Client: The target is an Hsp20/alpha crystallin family protein from a Hydrogenedentes bacterium, possibly just one domain of it: MTACAPQVATRYLIPRVNVVDEAERVVIEAELPGVAKADLSLEVKDGELTLVGKRANATREGHYIMRERAFADYRRVFALSNAIDPTRIEAEMKDGLLTVTLHKTDRVKPRKINVN

The starting binder is a nanobody: QVQLQESGGGLVQPGGSLRLSCAASGSTSSINTMGWYRQAPGKQRELVAAIIRDGMELYADSVKGRFTISRDNAKNTVYLQMNSLKPEDTAVYYCTAWDARTNEKYWGQGTQVTVSS

Here is the predicted structure of the unmutated complex.
Amino acid sequence: MTACAPQVATRYLIPRVNVVDEAERVVIEAELPGVAKADLSLEVKDGELTLVGKRANATREGHYIMRERAFADYRRVFALSNAIDPTRIEAEMKDGLLTVTLHKTDRVKPRKINVN
Amino acid sequence: QVQLQESGGGLVQPGGSLRLSCAASGSTSSINTMGWYRQAPGKQRELVAAIIRDGMELYADSVKGRFTISRDNAKNTVYLQMNSLKPEDTAVYYCTAWDARTNEKYWGQGTQVTVSS
């Protein structure tokens, strides 16, 4: 019996996200169950932020009879406006939820106008 | 209120390596993300790499795999290890530090990196 090698095709899960656009910041909440902080990767290219989360793979002795959750890493791409300074970034990973806060630059903040 | 002191720039041949350092001093308790930008003559300043206080790293696509950012939180110092340097990496490299409490961003004076034969 010739065992077929698994097809080597990179598949990504798309994490569920909320994006909240606030006056001075953008908050991204991404669900990344099974991803440790050390396995997160962030990359910026051409005004896009790419999030990759590598999942831990557990080896099991049995054979799956049902598997709804694929073995795959997470990947999601976010377009960044020119209002976003990618180095004004905070991030927190807790309980499989990644919260990324991207603070806006001064270029887009309203100018203060005094009326007297 | 925060001063940044860069070091480690210079002239290097293509394929060579340099290590940049940047030490922050002053009121540093609220400094979160530190990082590096660069600007070549006639071009816009661009992000190179950044590192969040908790250790998450952010890279520009053009340097990923060649550059490595790190930080020593006890010394408030960020490092940029630049390997496999190319002529297009020639630029002034600026250290940055972001105070998350005040939303102030601080800049160093820059250090020249020149990659040429």

Where do they meet?

Consultant: Along two target strands, Leu40 to Lys45 and Ile89 to Glu92, and at nearby loop residues, including Lys37 and Asp85 to Arg88. The binder's CDR2 reaches both strands, while CDR1 and CDR3 gather around target Thr87 and Ile89. Numbering is sequential along each chain, with no antibody scheme applied. Every structure and outcome here is computed by a model, not measured.

Client: How would you describe the impact of Asn32Tyr, in the binder's CDR1, on binding?

Consultant: Negligible, by prediction. Asn32 only grazes target Ile89 and Glu90, whereas tyrosine rests against Glu90 and hydrogen-bonds to the Ala91 backbone. However, binder Thr33 loses its packing against target Ile89, which may offset the gain. The starting design remains the running best.

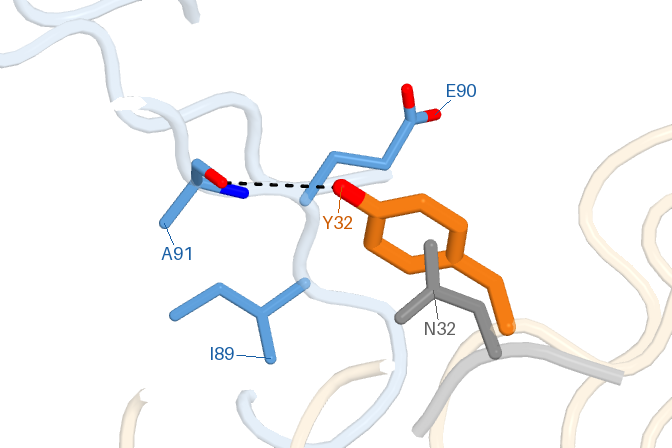
Asn32Tyr near target Ile89, Glu90 and Ala91, with the old side chain gray, the new one orange and target residues blue. The close-ups each come from a single predicted structure, whose polar contacts are dashed; the discussion ignores those that don't recur across predictions.

Client: Is Asp54Asn, in CDR2, a neutral change as far as binding goes?

Consultant: No, it's predicted to be beneficial. Aspartate lies against target Lys37. Asparagine makes a backbone hydrogen bond with Lys37 and another bond to the backbone of target Ala91. Its amide can donate hydrogen bonds, which a charged aspartate side chain cannot, and that plausibly explains the gain. This becomes the running best.

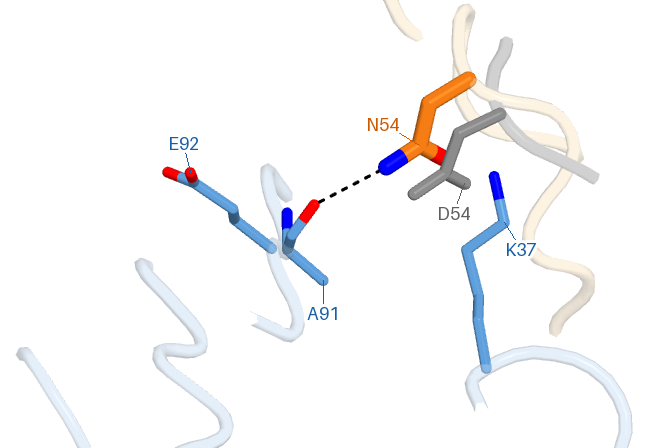
Asp54Asn with target Lys37, Ala91 and Glu92.

Client: Is binding lower or higher after Asn54Arg together with Lys105Ile, in CDR3?

Consultant: Much lower, the model predicts, and it finds no reliable pose. The substitutions replace Asn54's hydrogen-bonding amide and remove Lys105's salt bridge to target Asp85 and hydrogen bond to Thr87. Isoleucine can supply neither, and arginine brings a positive charge near target Lys37. Either could be responsible, and neither is kept.

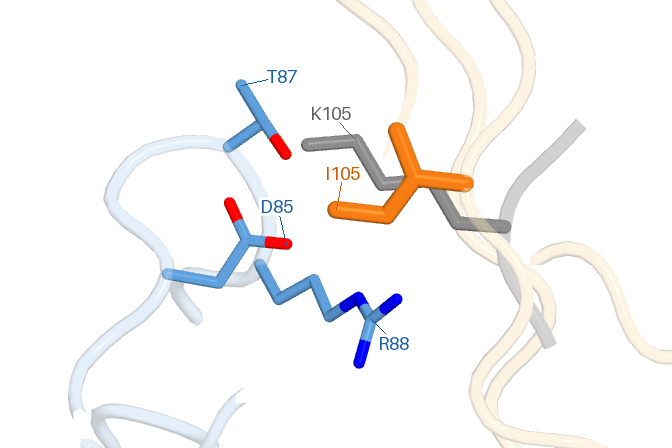
Lys105Ile with target Asp85, Thr87 and Arg88.

Client: Is Tyr59Trp in CDR2, with Ala100Arg in CDR3, likely to be harmful to binding?

Consultant: No, the model expects a benefit. Position 59 pairs its backbone with target Leu42 and Val44, whichever ring it carries. Ala100 hardly reaches target Glu90, but arginine lies against it and forms a salt bridge. That is the visible gain, though the paired substitutions can't be credited separately. Both enter the running best.

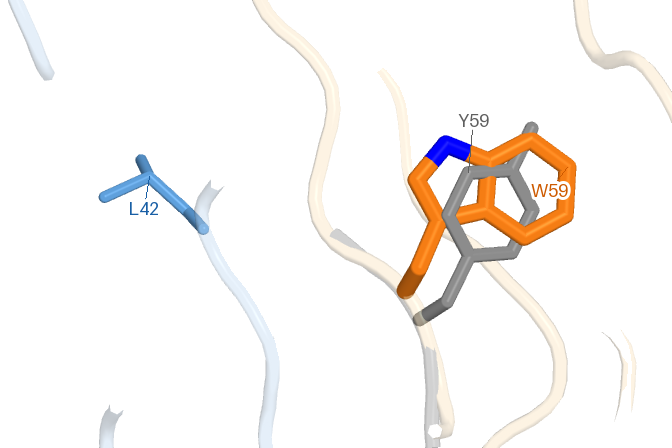
Tyr59Trp beside target Leu42.

Client: If this running best carried Asn32Tyr, would its binding get stronger?

Consultant: No, predicted binding would stay about the same. Tyrosine again turns a glancing contact into packing against target Glu90, this time without the bond to Ala91, while binder Leu47 loses contact with target Thr87. The running best keeps Asn32.

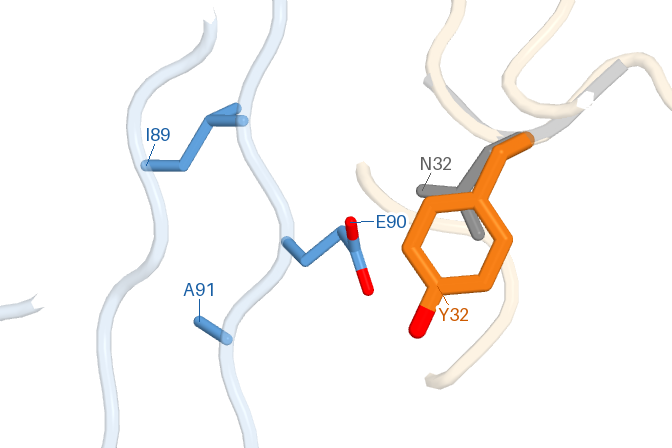
Asn32Tyr with target Ile89, Glu90 and Ala91.

Client: What is the net effect on binding of Ile52Lys plus Gly55Glu, both in CDR2?

Consultant: A large predicted loss, with no dependable pose. Ile52 sits against target Ile89, Glu90 and Ala91, so lysine may be forcing a charge onto a largely nonpolar patch. Gly55 has no lasting target contact, but replacing a glycine could strain the loop. The effects can't be separated, and the design is set aside.

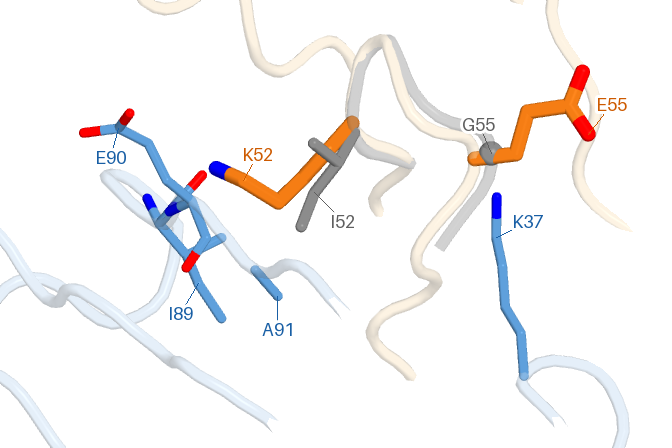
Ile52Lys and Gly55Glu laid onto the earlier design's pose, with target Lys37, Ile89, Glu90 and Ala91.

Client: How would you describe the impact of Asn54Lys with Trp98Tyr, in CDR3?

Consultant: Strongly negative, most likely, and the model cannot place the binder with confidence. Trp98 spreads across target Arg88, Ile89, Glu90 and His103, a surface that tyrosine's smaller ring may cover poorly. Lysine replaces the amide that bonds to target Ala91 and adds positive charge near Lys37. Either could matter, and the running best stands.

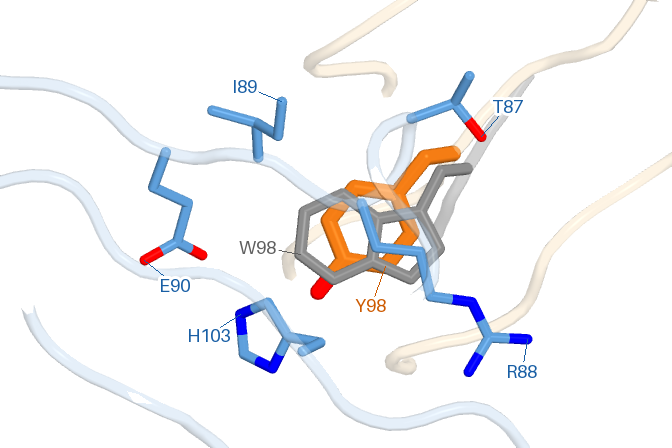
Trp98Tyr with target Thr87, Arg88, Ile89, Glu90 and His103.

Client: Is Leu58Asn, in CDR2, combined with Trp98Asn a neutral change?

Consultant: No, it's predicted to be severely detrimental, leaving no trustworthy pose. Leu58 nestles against target Leu42, Glu43, Val44 and Pro86, and Trp98 covers the region around Ile89. Small polar amides would presumably give up much of the nonpolar burial at both places, in unknown shares. Neither substitution is kept.

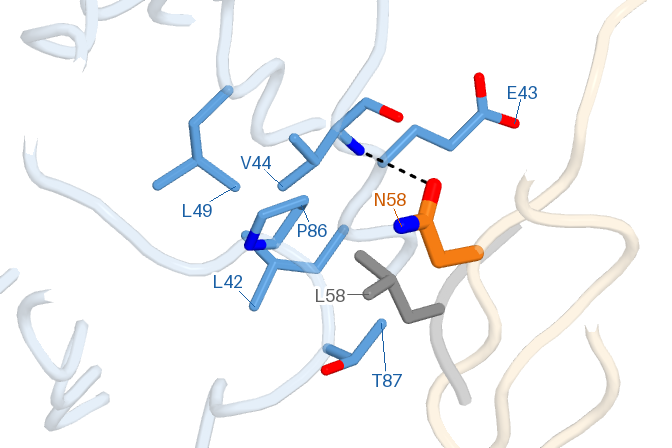
Leu58Asn with target Leu42, Glu43, Val44, Leu49, Pro86 and Thr87.

Client: Is binding lower or higher after Ile52Phe?

Consultant: Lower, by prediction. Phenylalanine keeps isoleucine's contacts with target Ile89, Glu90 and Ala91 and also reaches Leu42. Elsewhere, binder Asn32 gains a hydrogen bond to target Glu90, and binder Thr33 gains packing on Thr87. But binder Tyr37 loses its hydrogen bond to Thr87, Leu47 its packing there, and Trp98 its packing on Ile89. The bulky ring seems to shift its neighbours, so Ile52 stays.

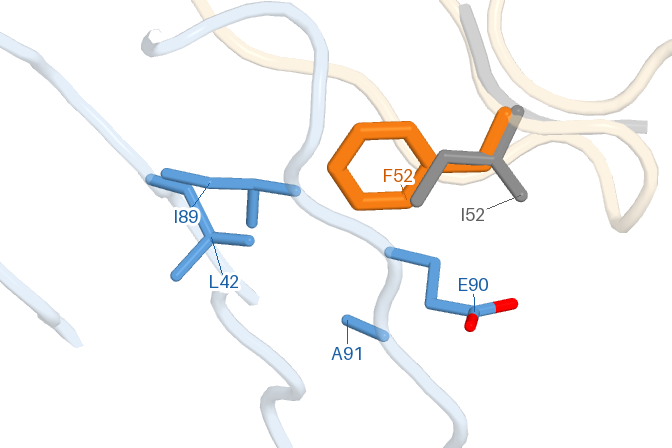
Ile52Phe with target Leu42, Ile89, Glu90 and Ala91.

Client: Is the combination of Asn32Leu, Trp59Ala and Arg100His likely to be harmful?

Consultant: No, it's likely neutral in the model. Leu32 gains packing against target Glu90, while His100 gives up arginine's salt bridge to it and makes no lasting contact. Binder Lys64 also loses a hydrogen bond to target Ser41. Ala59 still pairs with target Leu42 and Val44, suggesting that this position works mainly through its backbone. The running best is unchanged.

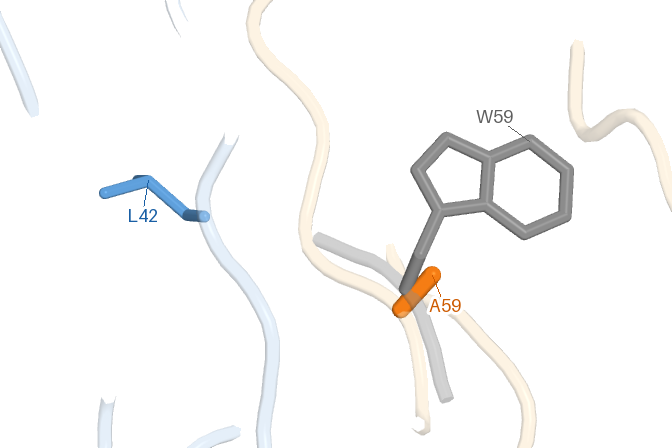
Trp59Ala beside target Leu42.

Client: If the binder carried Ile52His, Glu57Arg and Arg100Asn, would binding get stronger?

Consultant: No, it's predicted to weaken sharply, and no convincing pose emerges. Histidine puts a polar ring where Ile52 meets target Ile89 and Ala91. Position 57, in CDR2, only brushes target Leu42, but its charge reverses, and position 100 can no longer form a salt bridge with Glu90. Position 52 is a reasonable suspect, though it isn't isolated. None is carried forward.

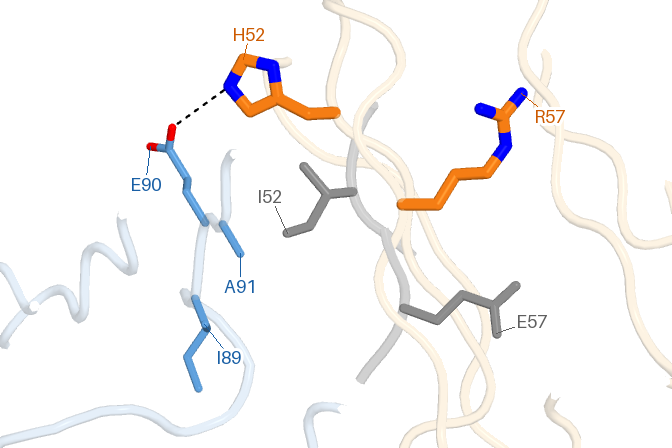
Ile52His and Glu57Arg with target Ile89, Glu90 and Ala91.

Client: What is the net effect when the running best is altered to give the Ile52Leu variant?

Consultant: No net effect on predicted binding. Leucine touches the same target residues, Ile89, Glu90 and Ala91. It matches isoleucine in size and nonpolar character, which probably matters more here than where the side chain branches. The running best retains Ile52.

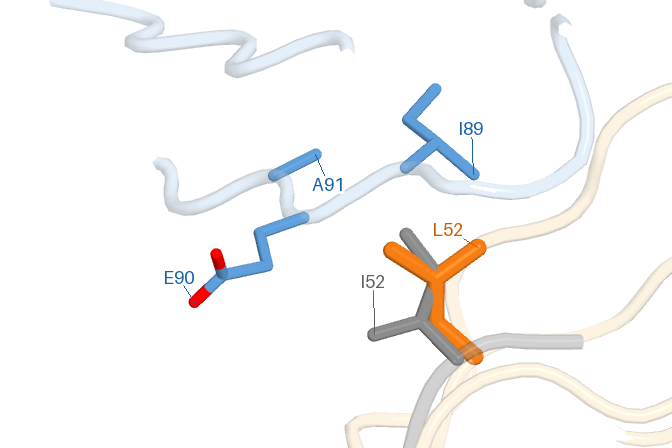
Ile52Leu with target Ile89, Glu90 and Ala91.

Client: How would you describe the impact of Met56Gly, Leu58Ile and Trp98Tyr together?

Consultant: Very negative, most likely, with the modelled pose left uncertain. Glycine removes the CDR2 side chain lying against target Lys37, Leu40, Ala91 and Glu92. Isoleucine alters the shape presented to target Leu42 and Val44, and tyrosine shrinks the ring over Ile89. With these packing positions disturbed at once, none can be singled out. The design is dropped.

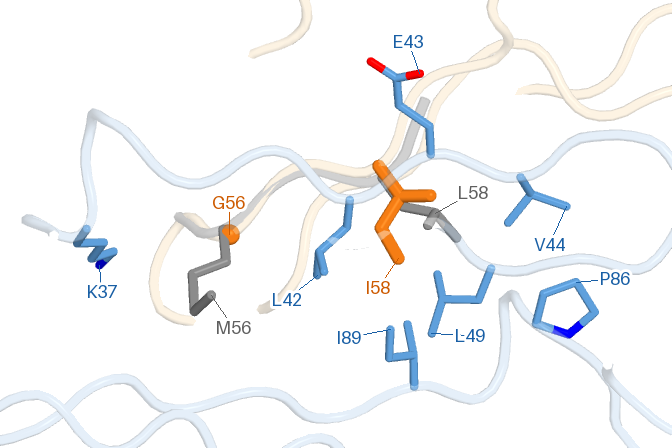
Leu58Ile and Met56Gly laid onto the earlier design's pose, with target Lys37, Leu42, Glu43, Val44, Leu49, Pro86 and Ile89.

Client: Are Asn32Ser, Met56Gln and Lys105Arg, taken together, neutral for binding?

Consultant: No, they're predicted to be detrimental. Ser32 only skims target Ile89. Gln56 hydrogen-bonds to the target's Leu40 backbone and touches Leu40, Leu42 and Ala91, but lacks methionine's contacts with Lys37 and Glu92. Arg105 keeps the bonds to target Asp85 and Thr87, yet sits close to the positive Arg88. Binder Arg100 also loses its packing on Glu90. Charge repulsion or a polar group among the leucines could explain the loss, and the running best stands.

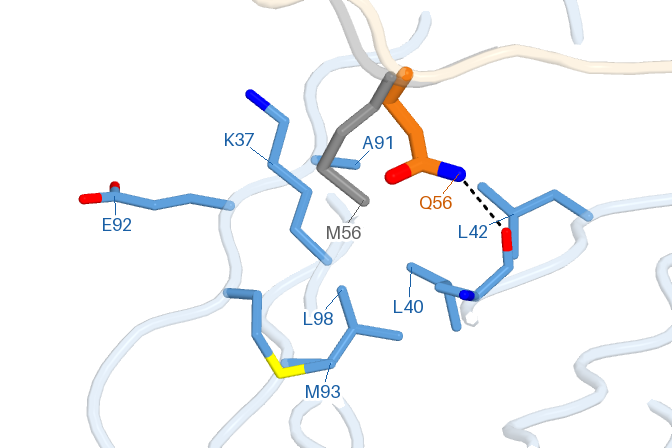
Met56Gln with target Lys37, Leu40, Leu42, Ala91, Glu92, Met93 and Leu98.

Client: Is binding lower or higher after Asn32Tyr, Thr33Val and Ile52Leu?

Consultant: Higher, the model predicts. Tyr32 now packs against both target Ile89 and Glu90. Val33, in CDR1, trades threonine's hydrogen bond to the Ile89 backbone for packing against Thr87 and Ile89, and Leu52 keeps isoleucine's contacts. Binder Lys105 gains contact with target Arg88, while binder Leu47 loses Thr87.

Tyr32 and Leu52 are each neutral alone, so the gain may come from valine or from a better joint fit around target Ile89. All three enter the running best.

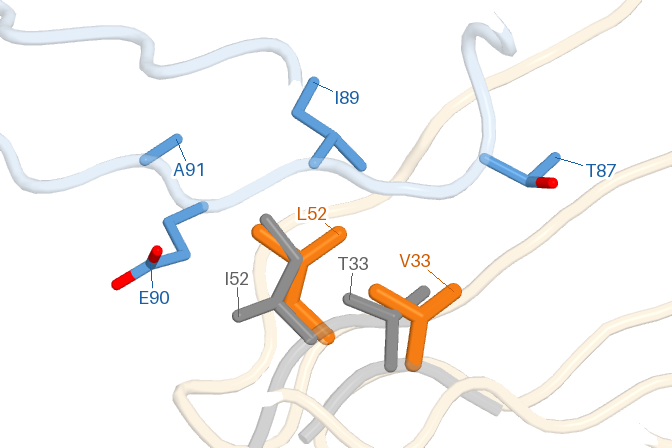
Ile52Leu and Thr33Val with target Thr87, Ile89, Glu90 and Ala91.

Client: Are Tyr32Arg, Val33Ala and Glu57Ala together likely to be harmful?

Consultant: Yes, the model expects them to be very harmful. Arg32 and Ala33 only graze the target, where tyrosine and valine cover Thr87, Ile89 and Glu90. Position 57 remains marginal beside target Leu42. Binder Leu47 regains target Thr87 and binder Asp61 pairs its backbone with Val44, but Leu58 loses Thr87 and Lys64 loses its bond to Ser41. Weaker CDR1 packing is the likeliest explanation, though it isn't isolated. None is kept.

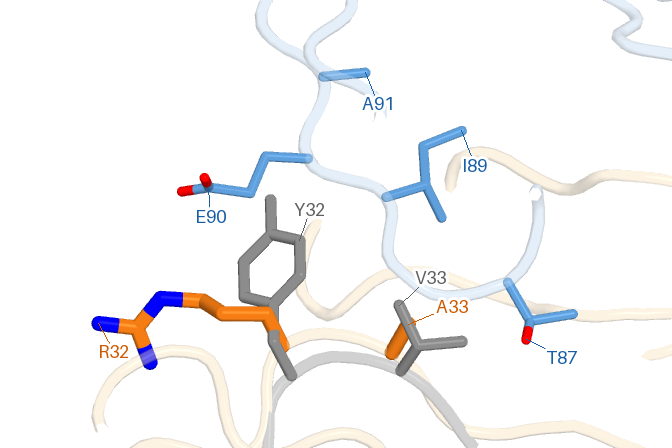
Tyr32Arg and Val33Ala with target Thr87, Ile89, Glu90 and Ala91.

Client: If the binder carried Arg100Asn alone, would binding get stronger?

Consultant: No, predicted binding would stay about the same. Asparagine still lies against target Glu90, with a hydrogen bond replacing the salt bridge, and binder Tyr32 gains a bond to the target's Ala91 backbone. The positive charge therefore seems dispensable here. The running best keeps Arg100.

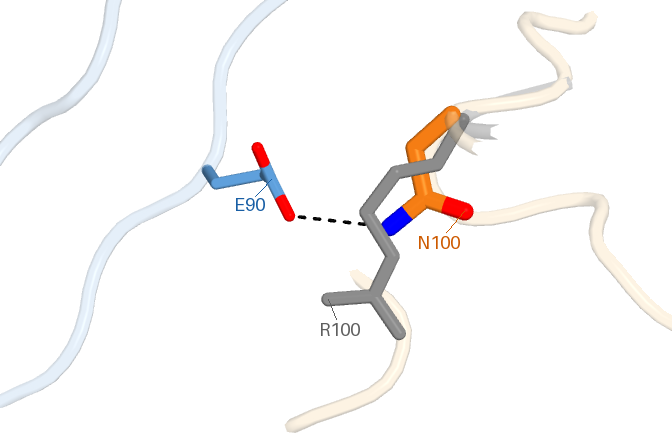
Arg100Asn beside target Glu90.

Client: Which design is best overall?

Consultant: The one carrying Asn32Tyr, Thr33Val, Ile52Leu, Asp54Asn, Tyr59Trp and Ala100Arg. Its predicted binding is far better than the starting design's, and its interface is modelled with confidence.

Its sequence is: QVQLQESGGGLVQPGGSLRLSCAASGSTSSIYVMGWYRQAPGKQRELVAAILRNGMELWADSVKGRFTISRDNAKNTVYLQMNSLKPEDTAVYYCTAWDRRTNEKYWGQGTQVTVSS

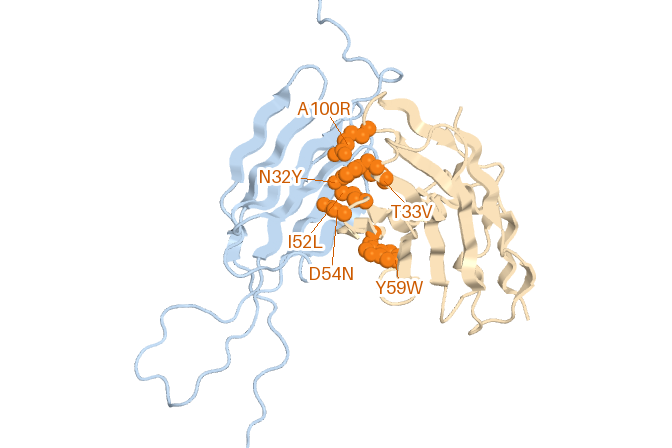
The whole final complex, with the target pale blue, the binder pale orange and side chains that differ from the start as orange spheres.

Client: So what does this target want from a binder?

Consultant: The predictions favor close, mostly nonpolar packing around target Ile89, from binder Tyr32, Val33, Trp98 and a leucine or isoleucine at 52. They also favor keeping binder Met56 and Leu58 against target Leu40, Leu42 and Val44. The case for 56, 58 and 98 rests on their contacts and on designs with several substitutions.

Among polar contacts, they favor asparagine over aspartate at binder position 54, bonding to the target's Ala91 backbone, and keeping Lys105 against target Asp85 and Thr87. Binder position 59 pairs with target Leu42 and Val44 through its backbone and appears tolerant, while position 100 can meet Glu90 with either arginine or asparagine.

They disfavor phenylalanine at 52, despite its added contact. With less certainty, because the substitutions come in combinations, they also disfavor charged or polar residues at 52, long positive side chains at 54, and smaller or more polar residues at 56, 58 and 98, along with any change that loosens CDR1's cover of target Ile89.